The target was a zinc finger DksA/TraR C4-type domain-containing protein.

Target sequence: MLDEATLSRLRSALEEQRENLRKEISEHGADPDSDEVQLDIERGFSDSAHSTAERSRLLSVVRALRSNLRDVERALAKIQLGTYGTCESCGRPISVERLEAIPWALLCIDCKRKGMAR

Starting nanobody, numbered sequentially along the chain: QVQLVESGGGLVQAGGSLRLSCAASGFTSSNDGYAWFRRAPGKEREFVAYIINSGGLTEYTDSVKGRFTISRDHAKNTVSLQMNSLRPEDTAVYYCAKQLYPSDYNFDYWGQGTRVTVSA

Backbone model:
């Protein structure tokens, strides 16, 4: 279980990451509050003379930013609910080492391995 | 546009070593995450190793722990997988993957793969 000092530090890191991600999404011309990332980006790009390659690159970047933002917001919500630091798939603890490196981690390493199978 | 090019695959005898390299080009960030995956014939792709760009975390699947080492060369923008004590069951196509931010669910870019064959 996380001690209070570690939890406070991780919450602050998550809040900073959220603000950075929202700013970055806006700088790419996307709406950080939209749940429909693909549609918003496609509408914006259909109004411009971007090449197919440039559009694909911008969509990939914005998708990655929104994915990270979703994970960060979910981790912050789990802090409020008292479930932060537990794996969303199996309920076992996420290691402190993993959380300190990736504050928005939602899975333990075992479940991460399983979720990456395709 | 991000591109990943793997190299270093080949045929090696059991007990031997191989070093895979993944050259990355295009957009980068200080938060990039890199992974190696592998797919054996007739099997699903499986996670092998992961490293975050900041250097604070490496992760391995259990079957390779202690034998494989993932590393990052920031100057050359490459990710390597040192594979020691190779076994026939390590035979697979190995793929480099990149994410622009560490995530437990998605990798944004994938290489074409490099084949590793370990003979008995």
């Amino acid at each position: 279980m996380l001690d209070e000092a570690t939890l406070s530090r991780l919450r602050s890191a998550l809040e900073e990451q959220r603000e950075n991600l929202r700013k970055e999404i806006s700088e790419h011309g996307a709406d950080p509050d939209s749940d429909e990332v693909q549609l918003d980006i496609e509408r914006g790009f259909s109004d411009s003379a971007h090449s197919t390659a440039e559009r694909s690159r911008l969509l990939s970047v914005v998708r990655a930013l929104r994915s990270n933002l979703r994970d960060v917001e979910r981790a912050l919500a789990k802090i409020q609910l008292g479930t932060y630091g537990t794996c969303e798939s199996c309920g076992r603890p996420i290691s402190v080492e993993r959380l300190e490196a990736i504050p928005w981690a939602l899975l333990c390493i075992d479940c991460k391995r399983k979720g990456m199978a395709r | 546009q991000v591109q990943l090019v793997e190299s270093g695959g080949g045929l090696v005898q059991a007990g031997g070593s191989l070093r895979l390299s993944c050259a990355a080009s295009g957009f980068t960030s200080s938060n990039d995450g890199y992974a190696w995956f592998r797919r054996a014939p007739g099997k699903e792709r499986e996670f092998v190793a992961y490293i975050i760009n900041s250097g604070g975390l490496t992760e391995y699947t259990d079957s390779v722990k202690g034998r494989f080492t993932i590393s990052r060369d920031h100057a050359k923008n490459t990710v390597s997988l040192q594979m020691n004590s190779l076994r026939p069951e390590d035979t697979a196509v190995y793929y480099c993957a990149k994410q622009l931010y560490p995530s437990d669910y998605n990798f944004d870019y994938w290489g074409q793969g490099t084949r590793v064959t370990v003979s008995a």

All structures and effects on binding described here came from computation, not from experiment.

## Candidate 1: D104I

The CDR3 substitution D104I was predicted to destabilize the complex. It exchanged a carboxylate for a branched hydrocarbon. Neither this candidate nor the starting nanobody could be placed reliably on the target, so no contact could account for the result.

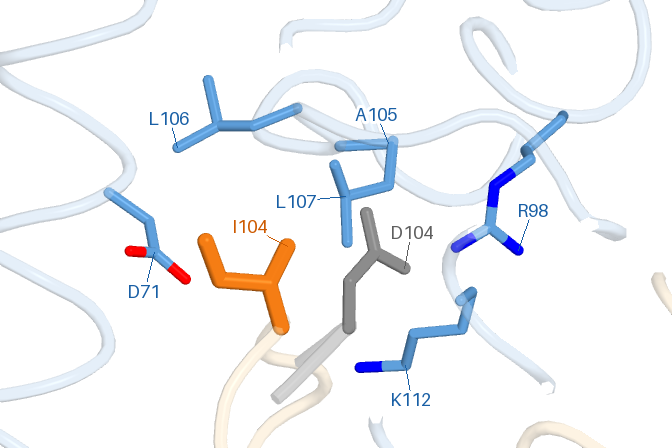
D104I near target R98, L106 and L107, with the old side chain gray, the new one orange and target residues blue. Each close-up shows one of several predicted models, with close polar atoms joined by dashes; some don't hold up in repeat predictions, and the text doesn't count them.

## Candidate 2: D104Y

Tyrosine at the same position, D104Y, was also predicted to be destabilizing. The binding geometry remained uncertain, but the two results together suggested that the charge or small size of aspartate mattered here.

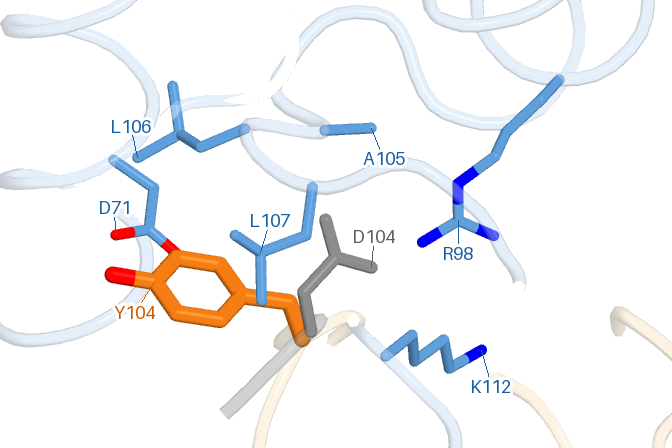
D104Y with target D71, R98, L107 and K112.

## Candidate 3: Y105P

At the next CDR3 position, Y105P was predicted to destabilize the complex. Proline removed an aromatic ring and a backbone hydrogen-bond donor while restricting the loop. Without a dependable model of the complex, these effects could not be separated.

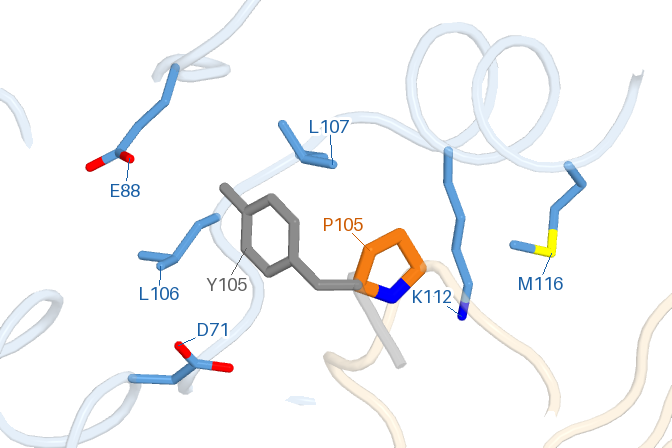
Y105P with target E88, L107 and M116.

## Candidate 4: Y101S/D104F

The paired CDR3 substitutions Y101S/D104F lowered the predicted stability of the complex. One removed an aromatic ring, and the other introduced a ring in place of a charge. The nanobody's placement was unresolved, and neither substitution could be blamed individually.

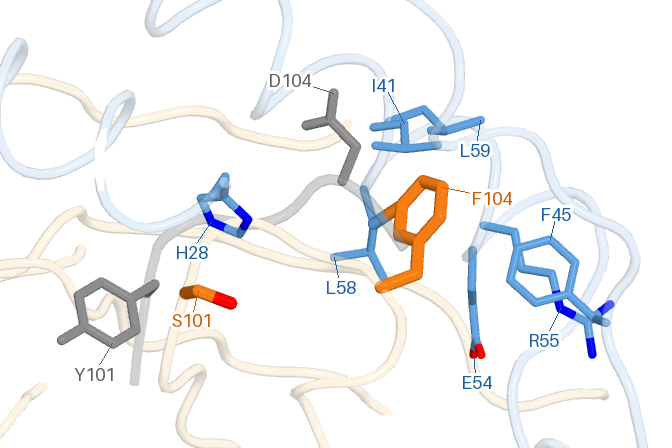
Y101S/D104F with target F45, E54, R55 and L58, the old binder superimposed on the new pose.

## Candidate 5: I52T/P102G

Destabilization was predicted for I52T/P102G. The pair made a CDR2 side chain smaller and more polar and freed the CDR3 backbone from a proline ring. No trustworthy contacts were available to explain the outcome.

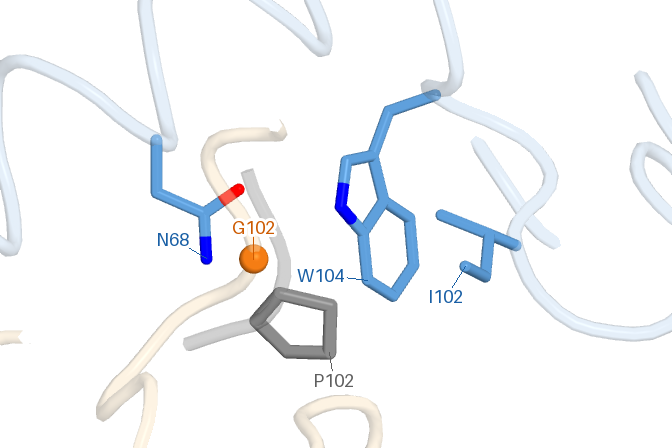
P102G with target N68, I102 and W104.

## Candidate 6: I52T

On its own, I52T was still predicted to destabilize the complex. This suggested a preference for the more hydrophobic isoleucine, although the orientation on the target was again undefined. The starting nanobody remained the parent sequence.

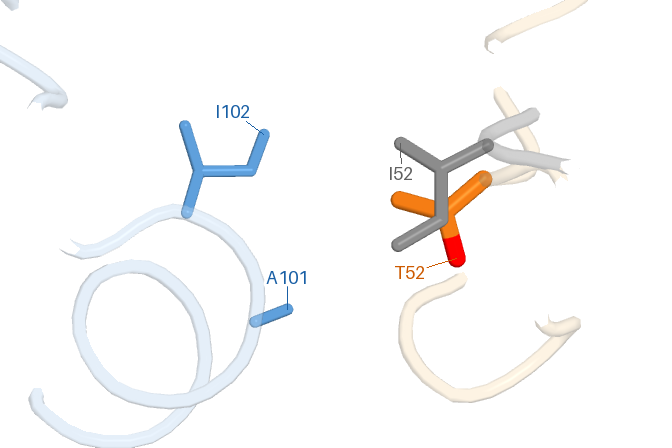
I52T beside target A101 and I102.

## Candidate 7: S29T/G56S

S29T/G56S was predicted to stabilize the complex, and both substitutions entered the parent sequence. The nanobody now adopted a credible binding orientation. In it, T29 of CDR1 made no persistent contact, and S56 of CDR2 only grazed target A101. Such sparse contacts did not explain the gain, which may have reflected altered loop conformations and could not be assigned to either substitution alone.

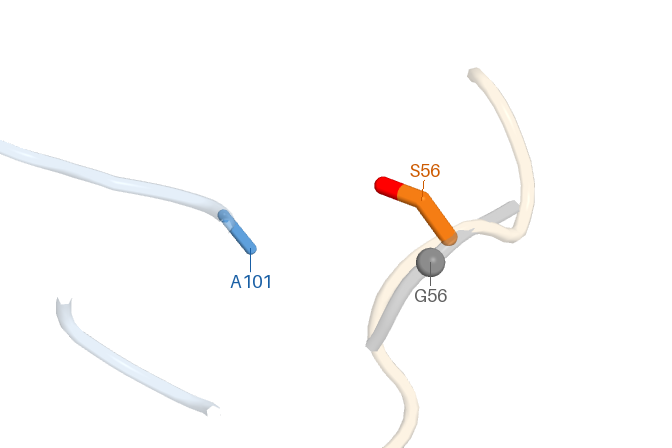
G56S beside target A101.

## Candidate 8: F27G/Y109N

F27G/Y109N was predicted to destabilize the complex severely. In the parent sequence, F27 of CDR1 lay against target R57 and V61, while Y109 of CDR3 brushed target S60 on the same helix. With both rings gone, the nanobody no longer had a reliable placement. Lost packing along this helix was a plausible cause, though the share of each substitution was unknown.

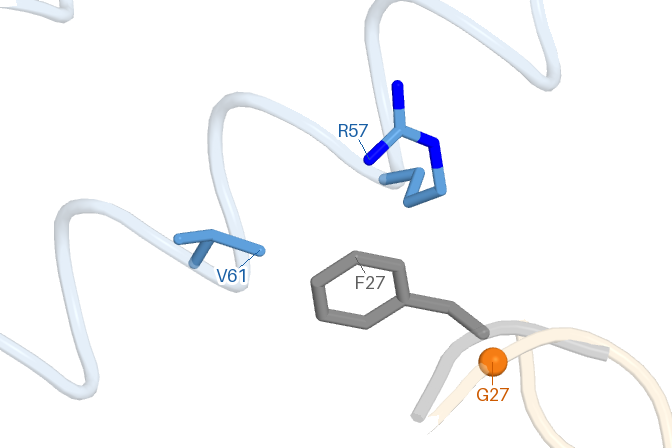
F27G with target R57 and V61, the variant superimposed on the earlier design's pose.

## Candidate 9: F107Y

The CDR3 substitution F107Y was predicted to stabilize the complex and was carried forward. Both rings rested against target M116, and elsewhere binder D104 lost its packing with target A105, so the contacts offered no clear explanation. Tyrosine may have suited the site by preserving the aromatic surface while adding a hydroxyl near the charged target residue K112.

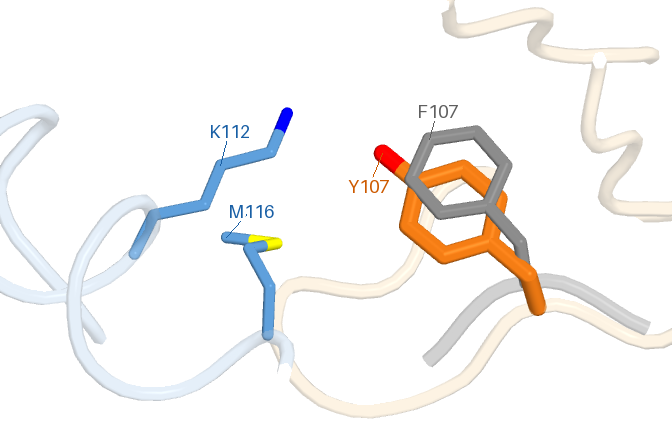
F107Y with target K112 and M116.

## Candidate 10: Y50E

In CDR2, Y50E was predicted to stabilize the complex, and it joined the parent sequence. The tyrosine had packed against target K112, whereas glutamate formed salt bridges with both K112 and R98 of the target. Binder E59 gave up its own bridge to K112, but binder N31, E44 and I52 gained packing with target W104, R118 and I102, respectively. A carboxylate apparently complemented this basic patch better than an aromatic ring did.

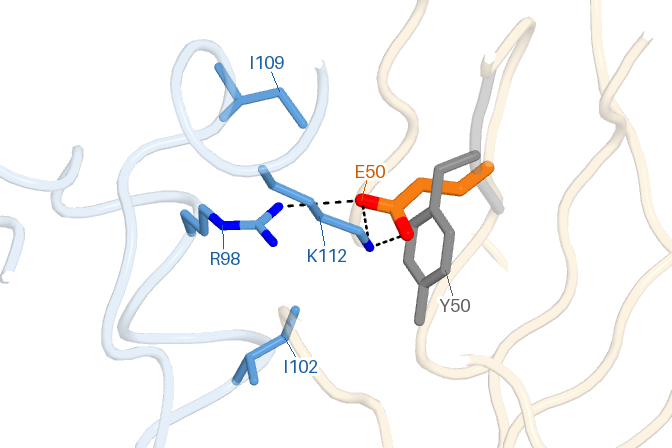
Y50E with target R98, I102, I109 and K112.

## Candidate 11: G33A

Adding a methyl group in CDR1 through G33A was predicted to destabilize the complex. Neither residue engaged the target consistently, so the effect was probably indirect. Binder N31 lost its packing with target W104, as did binder L57 with target R98 and I102. New contacts, including a salt bridge from binder E59 to target R113, apparently did not compensate.

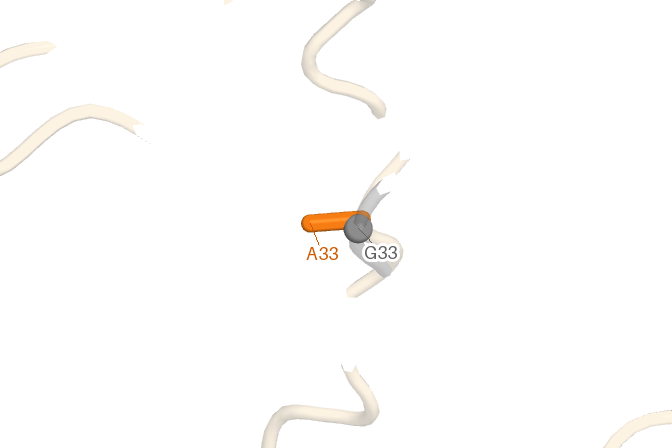
G33A, with no target residue near enough to be drawn.

## Candidate 12: E59V

A large destabilization was predicted for E59V in CDR2. Valine kept the packing against target I109 but could not replace the glutamate's salt bridge to target R98, and binder E50 also lost its bridge to that arginine. Hydrogen bonds appeared from the backbone of binder S103 to target K112 and from binder Y105 to target E88. The outcome suggested that charge pairing at R98 was worth much more than these additions.

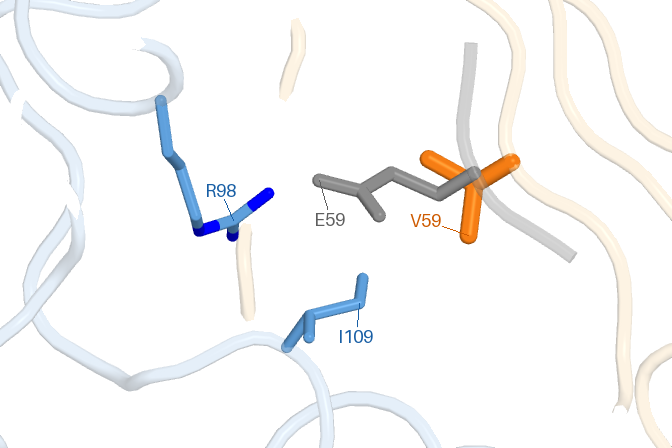
E59V with target R98 and I109.

## Candidate 13: S56G

The reversion S56G was predicted to destabilize the complex, so serine was retained. It had made only glancing contact with target E97 and A101, and glycine made none that persisted. Packing of binder L57 with target I102 and of binder N31 with target W104 also disappeared. Serine thus contributed in its own right in this background, perhaps by restraining CDR2 and positioning the adjacent leucine.

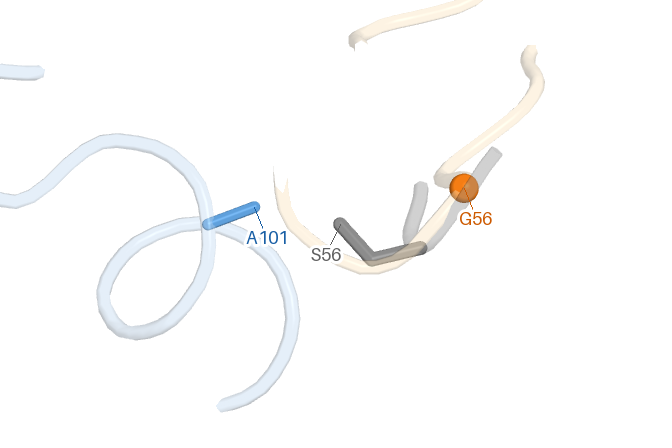
S56G beside target A101.

## Candidate 14: L57V

L57V was predicted to destabilize the complex strongly. This CDR2 leucine had spanned target E97, R98, A101 and I102, whereas the shorter valine reached only A101. The disturbance extended to CDR3, where Y101 and Y107 lost their hydrogen bonds to target N20 and K112, respectively. Hydrophobic character alone seemed insufficient, and the reach of leucine probably helped to seat the whole nanobody.

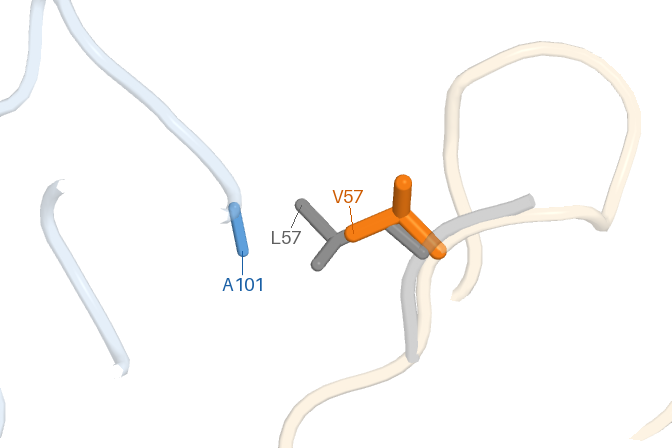
L57V beside target A101, the old binder superimposed on the new pose.

## Candidate 15: S103N/Y107E

Together, the CDR3 substitutions S103N/Y107E were predicted to be highly destabilizing. Binder S103 had only skimmed the target, and N103 made a backbone hydrogen bond to target K112. Binder E107 still touched target M116 but lacked the hydrogen bond and packing that Y107 had made with K112 in the parent sequence. Binder L57 also lost contact with target R98. Removal of the ring was a likely contributor, but it was not tested separately.

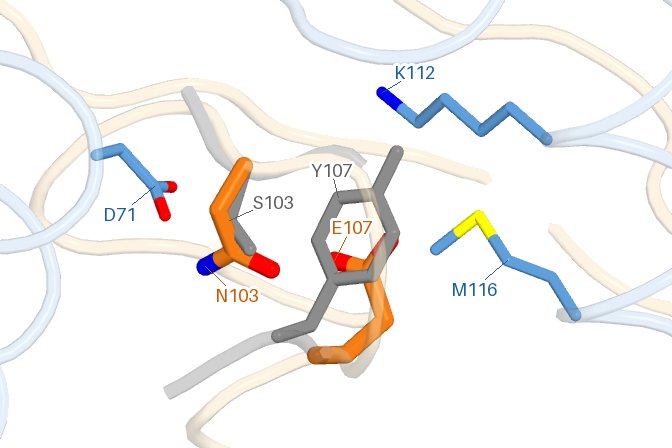
S103N/Y107E with target D71, K112 and M116.

## Candidate 16: Y101L/Y105G

Predicted stability fell sharply with Y101L/Y105G. Binder Y101 had nestled among target Q17, L21, L65, N68 and W104 while hydrogen bonding to N20 and E24. Leucine contacted only target A64, L65 and N68 and had no hydroxyl to offer. Binder Y105 had leaned on target L107, whereas glycine merely grazed target M116. Binder P102 also lost its packing with target W104. Either missing tyrosine, or both, could have accounted for the penalty.

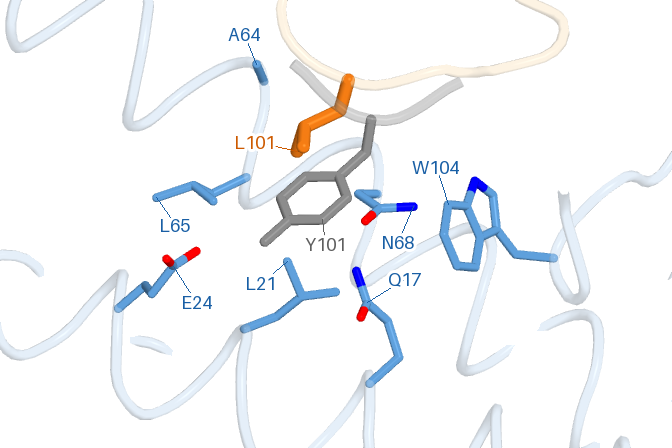
Y101L with target Q17, L21, E24, L65, N68 and W104.

## Candidate 17: S103W

S103W was predicted to destabilize the complex greatly. The serine had lightly touched target D71, K112 and M116, while tryptophan packed against target N68. Although binder F47 gained contact with target M116, binder Y101 lost its packing with target Q17 and W104 and its hydrogen bond to target N20. The bulky indole appeared to make room for itself at the expense of this nearby tyrosine.

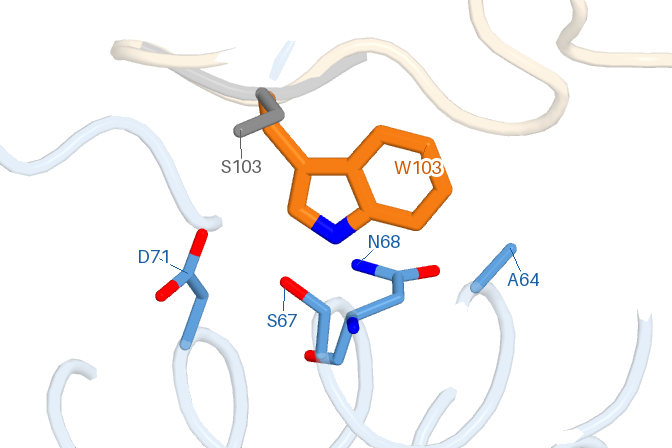
S103W with target A64, S67, N68 and D71.

## Candidate 18: N53V

The CDR2 substitution N53V was predicted to destabilize the complex. Asparagine had formed a hydrogen bond to the backbone of target A101, whereas valine made no lasting contact, and binder L100 lost its packing with target V61. The position seemed to call for a polar side chain able to reach the target's main chain.

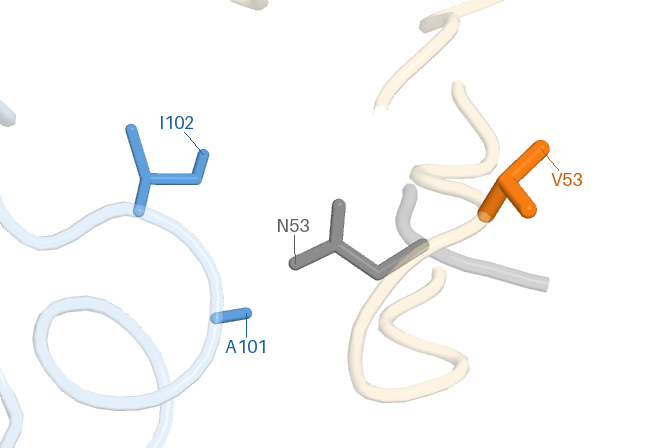
N53V beside target A101 and I102.

## The resulting design

The best design overall was candidate 10, which carried S29T/Y50E/G56S/F107Y. It was predicted to form a far more stable complex than the starting nanobody, and its interface was modelled with moderate confidence.

Final sequence: QVQLVESGGGLVQAGGSLRLSCAASGFTTSNDGYAWFRRAPGKEREFVAEIINSGSLTEYTDSVKGRFTISRDHAKNTVSLQMNSLRPEDTAVYYCAKQLYPSDYNYDYWGQGTRVTVSA

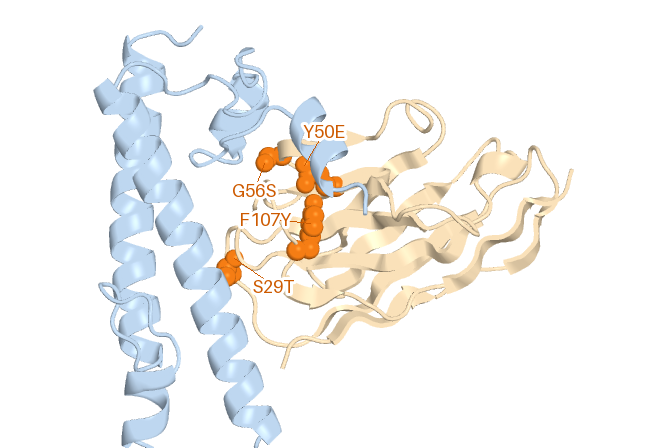
The final complex, with the target pale blue, the binder pale orange and side chains that differ from the start as orange spheres.

## What the predictions favored

The predictions favored acidic side chains facing the target's basic patch. Binder E50, E59 and D104 all formed salt bridges with target R98, and E50 also paired with target K112. D104 additionally hydrogen bonded to the backbone of target L106 and L107, which offered a possible explanation, in hindsight, for the preference for aspartate over isoleucine or tyrosine.

Around target A101 and I102, the preferred CDR2 combined hydrophobic packing from I52 and L57 with a hydrogen bond from N53, and had serine rather than glycine at position 56. In CDR3, tyrosines suited surfaces of mixed polar and nonpolar character: Y101 joined ring packing to hydrogen bonds with target N20 and E24, and Y107 engaged target K112 and M116. Binder P102 and Y105 added packing against target W104 and L107, respectively.

The computed outcomes argued against removing the binder's charge at position 59 or 104, shortening L57, making position 52 polar or position 53 hydrophobic, enlarging G33, or placing a bulky ring at position 103. Removing the binder's aromatic residues at 27 and 109, or at 101 and 105, was strongly disfavored when done in those pairs. New contacts were generally a poor exchange when they came at the cost of the salt bridges to target R98 or the fit of binder L57 and Y101.